The binder covered a surface of shikimate kinase from Bacillota formed by the enzyme's C-terminal helix, neighbouring strands and loops, and parts of other helices. The starting design, a 67-residue minibinder, lay against it with its third helix.

Target sequence: MDNREVALKEKSIVFIGFMGVGKTTIGRLVAKKLYRDFIDIDEEIEKEFNMPVSQIFSEMGEKVFREKEKELIVKKCRQKLHIISVGGGAFLQEEIRKECLSSSIVFFLDLSWESWRERISVIIDSRPVLQGKTLAEIEELYNNRQEVYSNHHSKIQVDNLSMEEIANHIVDSLKLAWELDS

Starting binder: SGIKVEDTKEILKELRELAKEEGGKNKEFLKLVDKYLEEDEVVIEDKKELTLFVAASALLKFIAYNK

Predicted structure:
């Protein structure tokens, strides 16, 4: 499939960003507002394996998860009219970064460390991967991931905004980008 | 976070160069960039201006990556 012939307004949209920033909620809202399909890559993998991501890691290995993650993301970002939320570690894989940036529009949903830290009690309870880490270790992970997320087309600062406000801003921005392209 | 006025200005300078490469179709954006580059601290509070920056970044960086 030759994505080069897909018009900018039909390109898939990929959301990247750290865990807990709201990628899936925001992505689902954007998809609803644009009348497009939404996919959360982690949720799709969990459906395929019929188990949570943490269990896939422990029972089948991280390599198995990462290979499936790459397969699905590369496939979906080359298709048109999808809104795609990818896991916080997806852009660690170079092939994912290159394909998403060439075939889709990549938005980085950026939440400051200070704002993320304020959510930490809620985030940790729902994210076993963070349990057992010190705050310093989590901050180091956050900072390392921010470097990876520099690989984007456009950044949205999400601090102090509701999910609805963020989704509206993204939709308005996309519509304007499509107008500027024509 | 470490995001400073200088980091924001570096992003604006990059986008300005990309917009110039695309000719005159981004003149409104270029005017907006020049306005904010004159500021000591870049703080964009106007919703229309912020939308234009986000849209222009998405378009211009996508074009640049695919050249």
């Amino acid at each position: 499939m030759d994505n080069r012939e897909v018009a900018l307004k039909e390109k898939s949209i990929v959301f990247i960003g750290f865990m807990g920033v709201g990628k899936t909620t925001i992505g689902r809202l954007v998809a609803k507002k644009l009348y497009r399909d939404f996919i959360d890559i982690d949720e799709e993998i969990e459906k395929e394996f019929n188990m949570p991501v943490s269990q896939i890691f422990s029972e089948m290995g991280e390599k198995v998860f990462r290979e499936k993650e790459k397969e699905l993301i590369v496939k979906k970002c080359r298709q048109k009219l999808h809104i795609i939320s990818v896991g916080g570690g997806a852009f660690l894989q170079e092939e994912i970064r290159k394909e998403c940036l060439s075939s889709s529009i990549v938005f980085f949903l950026d939440l400051s460390w200070e704002s993320w830290r304020e959510r930490i009690s809620v985030i940790i309870d729902s994210r076993p991967v963070l349990q057992g880490k010190t705050l310093a270790e989590i901050e180091e992970l956050y900072n390392n991931r921010q470097e990876v997320y520099s690989n984007h087309h456009s950044k949205i600062q999400v601090d102090n905004l509701s999910m609805e406000e963020i989704a509206n801003h993204i939709v308005d921005s996309l519509k304007l980008a499509w107008e500027l392209d024509s | 976070s470490g995001i400073k006025v200088e980091d924001t200005k570096e992003i604006l300078k990059e986008l300005r160069e990309l917009a110039k490469e695309e000719g005159g179709k981004n003149k409104e954006f270029l005017k907006l960039v020049d306005k904010y580059l004159e500021e000591d601290e870049v703080v964009i509070e106007d919703k229309k201006e912020l939308t234009l920056f986000v849209a222009a970044s998405a378009l211009l960086k996508f074009i640049a990556y695919n050249k």

All structures and changes in binding described here were computed, not measured. Each candidate was built from and compared with the baseline, the best design up to that point. Replacements were made in groups, so their individual effects could only be inferred.

## Candidate 1

The sequence containing I3P+I11E+V42P was predicted to bind the target more tightly. In a binder loop, Pro3 grazed target Gln157 just as Ile3 had. Position 11, in the first helix, and position 42, in a loop, had no lasting target contact before or after. Proline can stiffen loops, but the contacts did not explain the gain. This became the baseline.

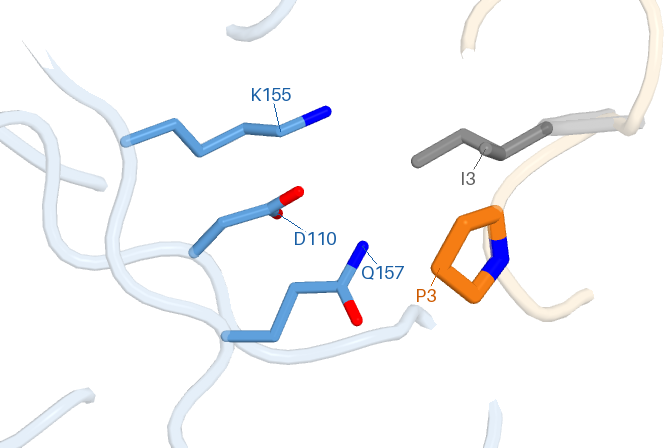
I3P near target Asp110, Lys155 and Gln157, with the old side chain gray, the new one orange and target residues blue. In every panel, a dashed line is a polar contact in that particular model; the text goes by what most predictions agree on, which may be fewer bonds.

## Candidate 2

G2A+E11D+K61E greatly weakened predicted affinity. Binder positions 2 and 11 stayed clear of the target, and Glu61, in the third helix, rested on target His153 as Lys61 had. However, binder Ser57 and Asn66 lost their hydrogen bonds to the backbones of target His153 and Ser102. The nearby charge reversal may have unsettled this end of the helix. The baseline was kept.

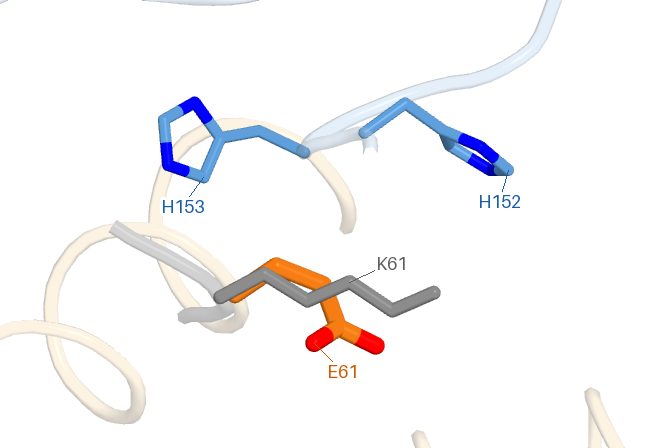
K61E beside target His152 and His153.

## Candidate 3

L52N+L59A+Y65E was a large predicted setback. Along the binder's third helix, Leu52 had packed against target Leu176, Leu59 against Leu180 and Asp181, and Tyr65 against Leu101 and Ser102. The candidate could not be placed reliably on the target. Polar or small side chains probably covered those target leucines poorly, and the replacements were dropped.

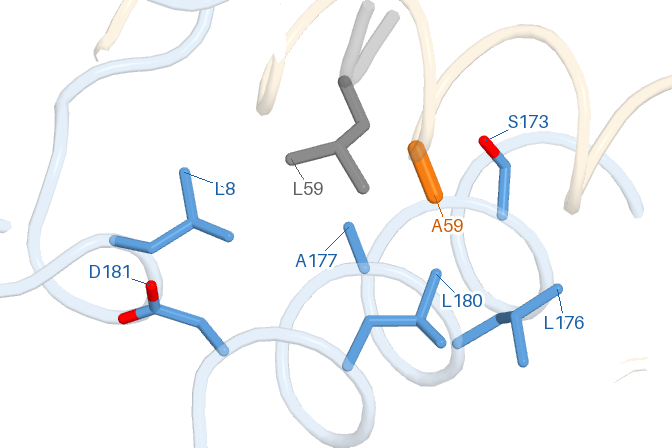
L59A among target Leu8, Ala177, Leu180 and Asp181.

## Candidate 4

With N26D+A58P, the binder was expected to bind much more loosely. Its loop residue Asn26 had brushed target Leu180, while Ala58 had sat lightly against target Ile105, Phe107, His153 and Ser154. No dependable binding position emerged. Proline lacks the backbone amide hydrogen that a helix relies on, so it plausibly distorted the third helix. The baseline stood.

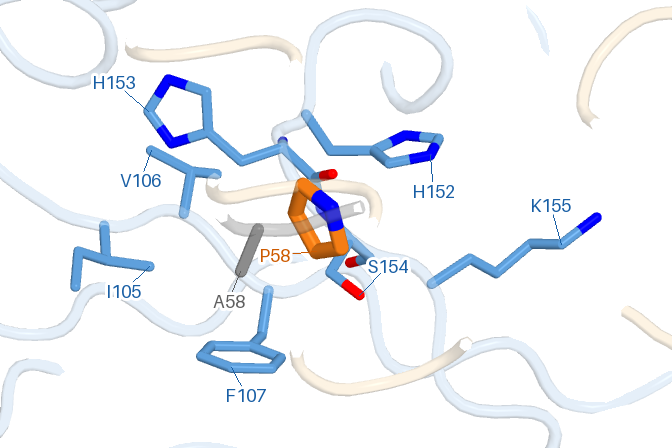
A58P laid onto the earlier design's pose, near target Ile105, Phe107, His153 and Ser154.

## Candidate 5

A58R+F62W+Y65Q sharply lowered computed affinity. The binder adopted a different pose. Arg58 hydrogen-bonded to target His152 and lay against Ser154 and Lys155, putting like charges close together. Binder Phe62 had packed against target Leu8, Lys11, Ser104 and His153; tryptophan kept Leu8 and His153 and exchanged the others for Ile105. Gln65 lost the tyrosine's contacts. The larger side chains at 58 and 62 may not have fitted the original arrangement, and nothing was carried forward.

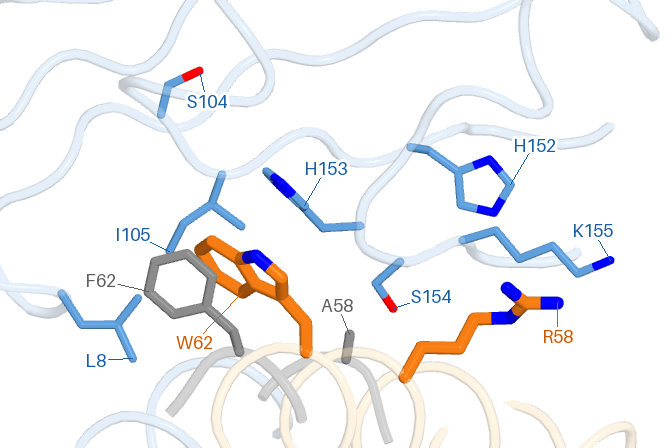
F62W and A58R near target Leu8, Ile105, His152 and Lys155, with the old binder laid onto the new pose.

## Candidate 6

The prediction for S57L+L59N was a major setback. Binder Ser57 had hydrogen-bonded to the backbone of target His153 and touched Ser154, but a leucine side chain cannot form such a bond. Asn59 put a polar amide where leucine had covered target Leu180. Either could explain why the modelled binder found no convincing position. The baseline was unchanged.

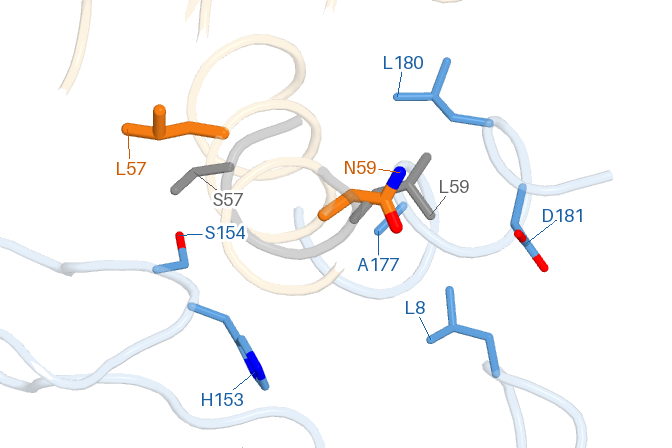
L59N and S57L laid onto the earlier design's pose, near target His153, Ser154, Leu180 and Asp181.

## Candidate 7

The sequence containing K13I+K25R+L50A bound more tightly in the prediction. Position 13, in the first helix, and position 25, in a loop, made no persistent target contact in either form. Ala50, in the third helix, only grazed target His169, where leucine had packed against it.

The new contacts appeared in the binder's N-terminal loop. Glu6 settled against target Gln157 with a backbone hydrogen bond, and Asp7 formed a salt bridge with target Lys155. Shrinking residue 50 may have made room for this loop, though that replacement was not isolated. This became the baseline.

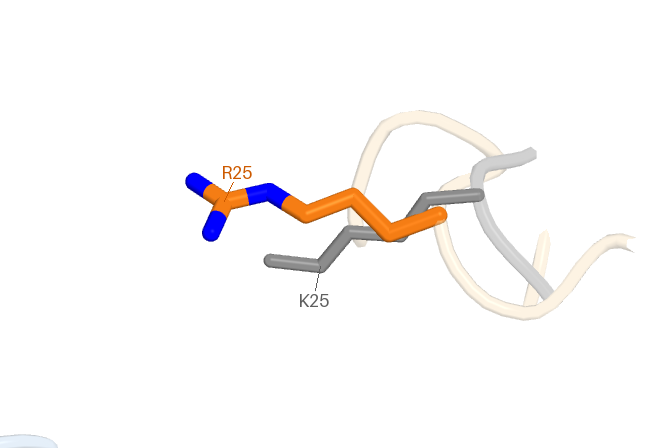
K25R, with no target residue close enough to be drawn.

## Candidate 8

G2A+E22K+Y65F markedly weakened predicted affinity. The pose shifted, and Lys22, in the binder's first helix, reached target Leu180 and the backbone of Ser182. Phe65, lacking only tyrosine's hydroxyl, no longer held on to the target. In the N-terminal loop, Ala2 lost glycine's light touch on target Leu161, Pro3 left target Leu161 and His169, and Glu6 lost its backbone bond to target Gln157. The new contacts apparently could not offset losses at both ends of the binder. The baseline was retained.

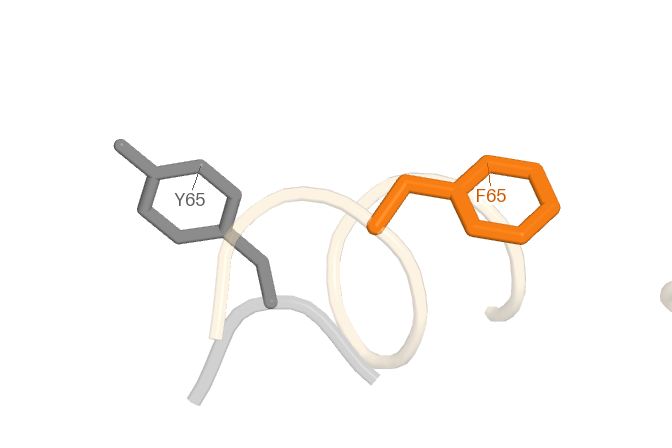
Y65F with the old binder laid onto the new pose and no target residue close enough to be drawn.

## Candidate 9

E6Y+A56S+L59A amounted to a computed setback. Binder Tyr6 gave up glutamate's hold on target Gln157 and merely skimmed Lys155. Lys4 made a backbone bond to target Gln157 instead, but Pro3 again lost its packing. In the third helix, Ser56 grazed target Leu180 as alanine had, while Ala59 no longer packed against target Leu180 and Asp181. Added contacts from binder Thr51 and Val54 seemingly did not compensate, and the candidate was set aside.

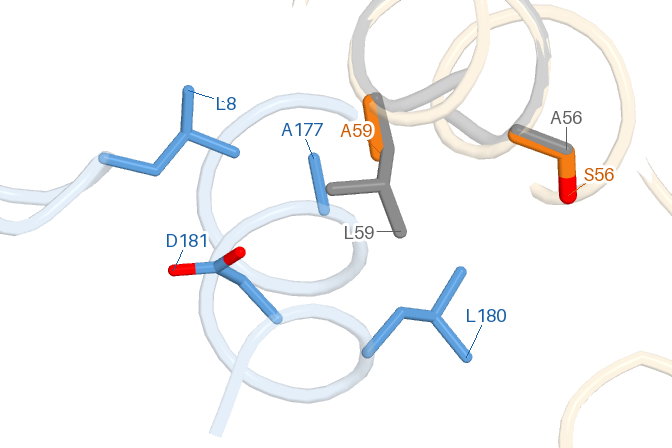
L59A and A56S near target Leu8, Ala177, Leu180 and Asp181.

## Candidate 10

The binder carrying D7N+S57M was predicted to bind more loosely. Uncharged Asn7 lost the salt bridge to target Lys155, and neighbouring Glu6 stopped packing against target Gln157. Met57 still touched target Ser154 but lost the bond to the His153 backbone. Binder Phe29 gained target Leu180, and Lys61 bonded to the backbone of target His152, yet the lost polar pairings probably mattered more. The baseline stayed.

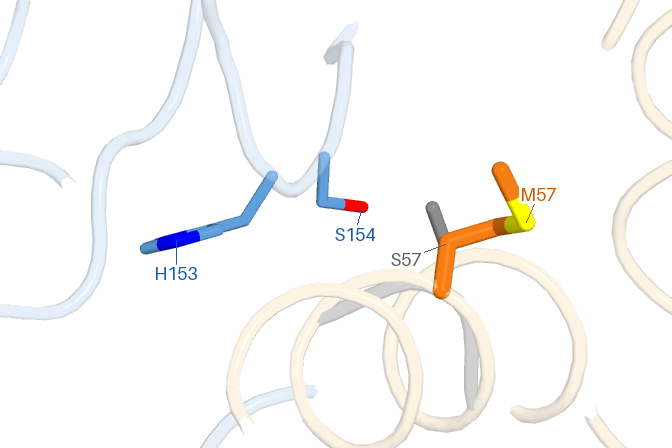
S57M beside target His153 and Ser154.

## Candidate 11

N26F+A56S improved predicted affinity. Binder Phe26 lightly touched target Leu180, which Asn26 had not steadily reached in the baseline, and Ser56 kept alanine's faint contact with the same leucine. The clearest change was next door, where binder Arg25 formed a salt bridge with target Asp181. The aromatic ring may have drawn this loop toward the target helix, although serine could also have contributed. Both replacements entered the baseline.

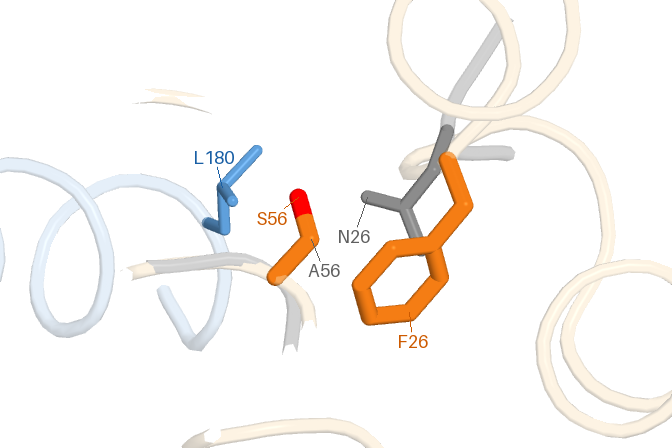
A56S and N26F beside target Leu180.

## Candidate 12

R25K+S57T+Y65E came out as a predicted setback. Binder Arg25 had engaged target Asp181 through a salt bridge and a hydrogen bond to its backbone; lysine, though also positive, kept neither. Thr57 likewise retained a hydroxyl but lost the bond to target His153. Glu65 touched target Leu101 but no longer Ser102, and binder Glu6 lost its hydrogen bonds to target Gln157. At 25 and 57, geometry seemed to matter as well as chemical class. The baseline remained.

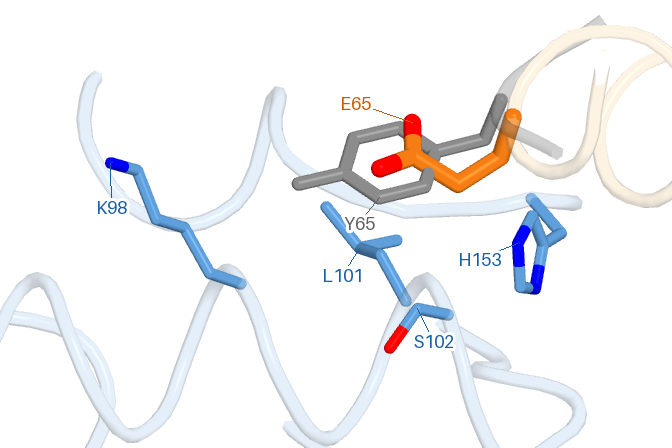
Y65E near target Lys98, Leu101, Ser102 and His153.

## Candidate 13

The sequence containing K4R+E6I+A55S was expected to bind more loosely. Binder Arg4 pressed more closely on target Gln157 than lysine had, but Ile6 lost all of glutamate's bonding and packing there. In the third helix, Ser55 kept alanine's contacts with target Ser173, Leu176 and Ala177, although a hydroxyl may suit that largely nonpolar spot less well. Binder Arg25 also lost its salt bridge. These replacements were discarded.

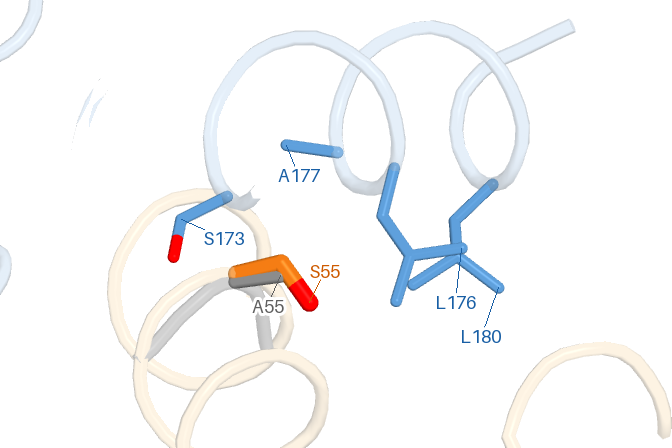
A55S against target Ser173, Leu176, Ala177 and Leu180.

## Candidate 14

A50I+A58D+K61W cut modelled affinity severely. Binder Ile50 lost alanine's slight contact with target His169, and Trp61 lay on target His153 as lysine had. Asp58 hydrogen-bonded to target Ser154 but pushed a charge against target Ile105 and Phe107. Taking a carboxylate out of water is costly, which may have outweighed the new bond. Binder Tyr65 also traded target Ser102 for His153. The baseline was kept.

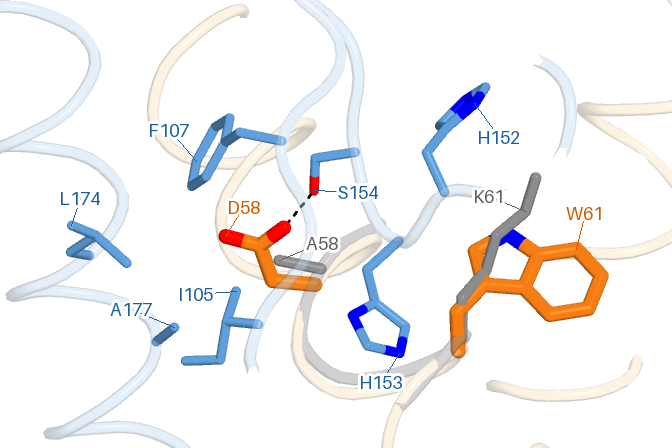
A58D and K61W near target Ile105, Phe107, His153 and Ser154.

## Candidate 15

For D7Q+A50S+L59W, the computed result was a setback. Binder Gln7 only skimmed target Lys155, without the salt bridge, and Ser50 grazed target His169 like alanine. Trp59 kept leucine's contacts and added target Leu8. However, binder Arg25 lost its salt bridge to target Asp181, and Glu6 lost a hydrogen bond to target Gln157. The extra packing apparently did not repay these polar losses, so the baseline stood.

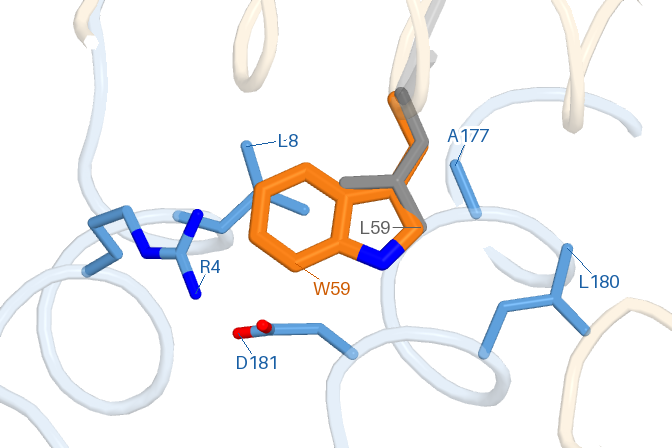
L59W among target Leu8, Ala177, Leu180 and Asp181.

## Candidate 16

With R25Q+A55L+F62M, predicted binding was far looser. No trustworthy pose was found, leaving only the old contacts as a guide. Gln25 removed the charge that had paired with target Asp181, Leu55 added bulk where alanine already met the target helix, and Met62 removed the ring between target Leu8, Lys11, Ser104 and His153. Any of these could have contributed, and none was adopted.

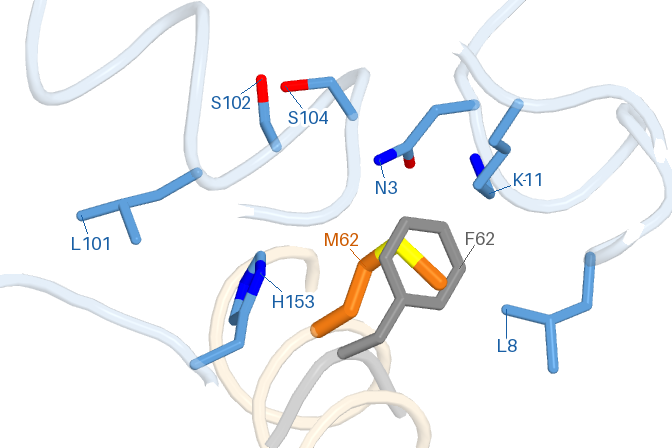
F62M near target Leu8, Lys11, Ser104 and His153.

## Candidate 17

R25E+L52M+L59F strongly reduced predicted affinity. Binder Glu25 lost arginine's bonds to target Asp181, which would be expected to repel it, and only brushed Leu180. Met52 had a looser hold on target Leu176 than leucine. Phe59 preserved leucine's contacts, and binder Phe26 moved closer to target Leu180. The reversed charge and poorer packing at 52 were therefore the likelier causes. The baseline was unchanged.

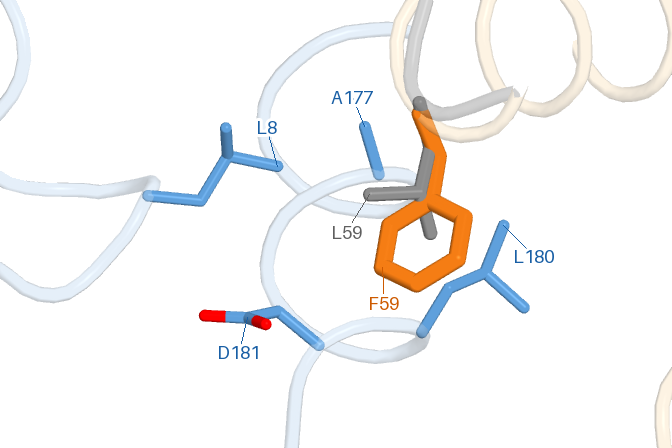
L59F beside target Leu8, Ala177, Leu180 and Asp181.

## Candidate 18

A58P+F62L+Y65D proved a large setback in the prediction. The binder could not be positioned with confidence. Pro58 again threatened the third helix, while Leu62 and Asp65 removed the aromatic rings that had covered the target around Leu8, His153 and Leu101. Distortion and lost packing may both have played a part. The baseline was retained.

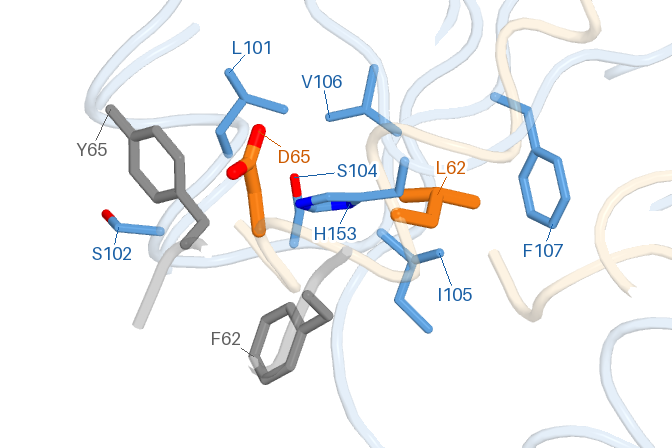
F62L and Y65D laid onto the earlier design's pose, near target Leu101, Ser102, Ser104 and His153.

## What the predictions favor

The best design was candidate 11, carrying I3P+I11E+K13I+K25R+N26F+V42P+L50A+A56S. It had a confidently modelled interface and was predicted to bind far better than the start.

Final binder: SGPKVEDTKEELIELRELAKEEGGRFKEFLKLVDKYLEEDEPVIEDKKEATLFVASSALLKFIAYNK

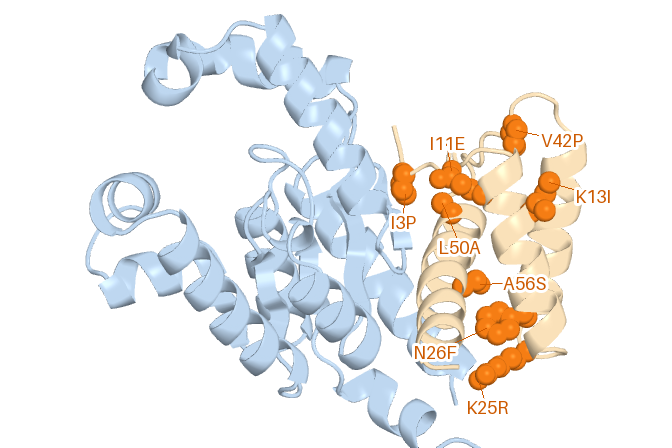
The whole final complex, with the target pale blue, the binder pale orange and side chains that differ from the start as orange spheres.

The binder's third helix carried the interface, and the predictions favored keeping its main contact residues. Against the target's C-terminal helix, these were Thr51, Val54, a small Ala55, and leucines at 52 and 59 to cover target Leu176 and Leu180. Further along, they favored Ser57 bonding to the backbone of target His153, Lys61 against that histidine, and a small Ala58 near target Ile105 and Phe107. Aromatic Phe62 and Tyr65 covered the patch spanning target Leu8, Leu101 and Ser104.

Predicted gains came as binder loops joined in, with Pro3 on target Leu161 and His169, Glu6 on Gln157, Asp7 paired with Lys155, and Arg25 paired with Asp181. These contacts arose indirectly, with the last three appearing alongside the small Ala50 or the aromatic Phe26.

Although no replacement was tested alone, the predictions argued against proline or charge at 58, bulk at 55, exchanging Ser57 or the rings at 62 and 65, shrinking Leu59, and removing the charges at 7 and 25. They favored a design that preserved its helix packing while its loops supplied well-placed polar partners.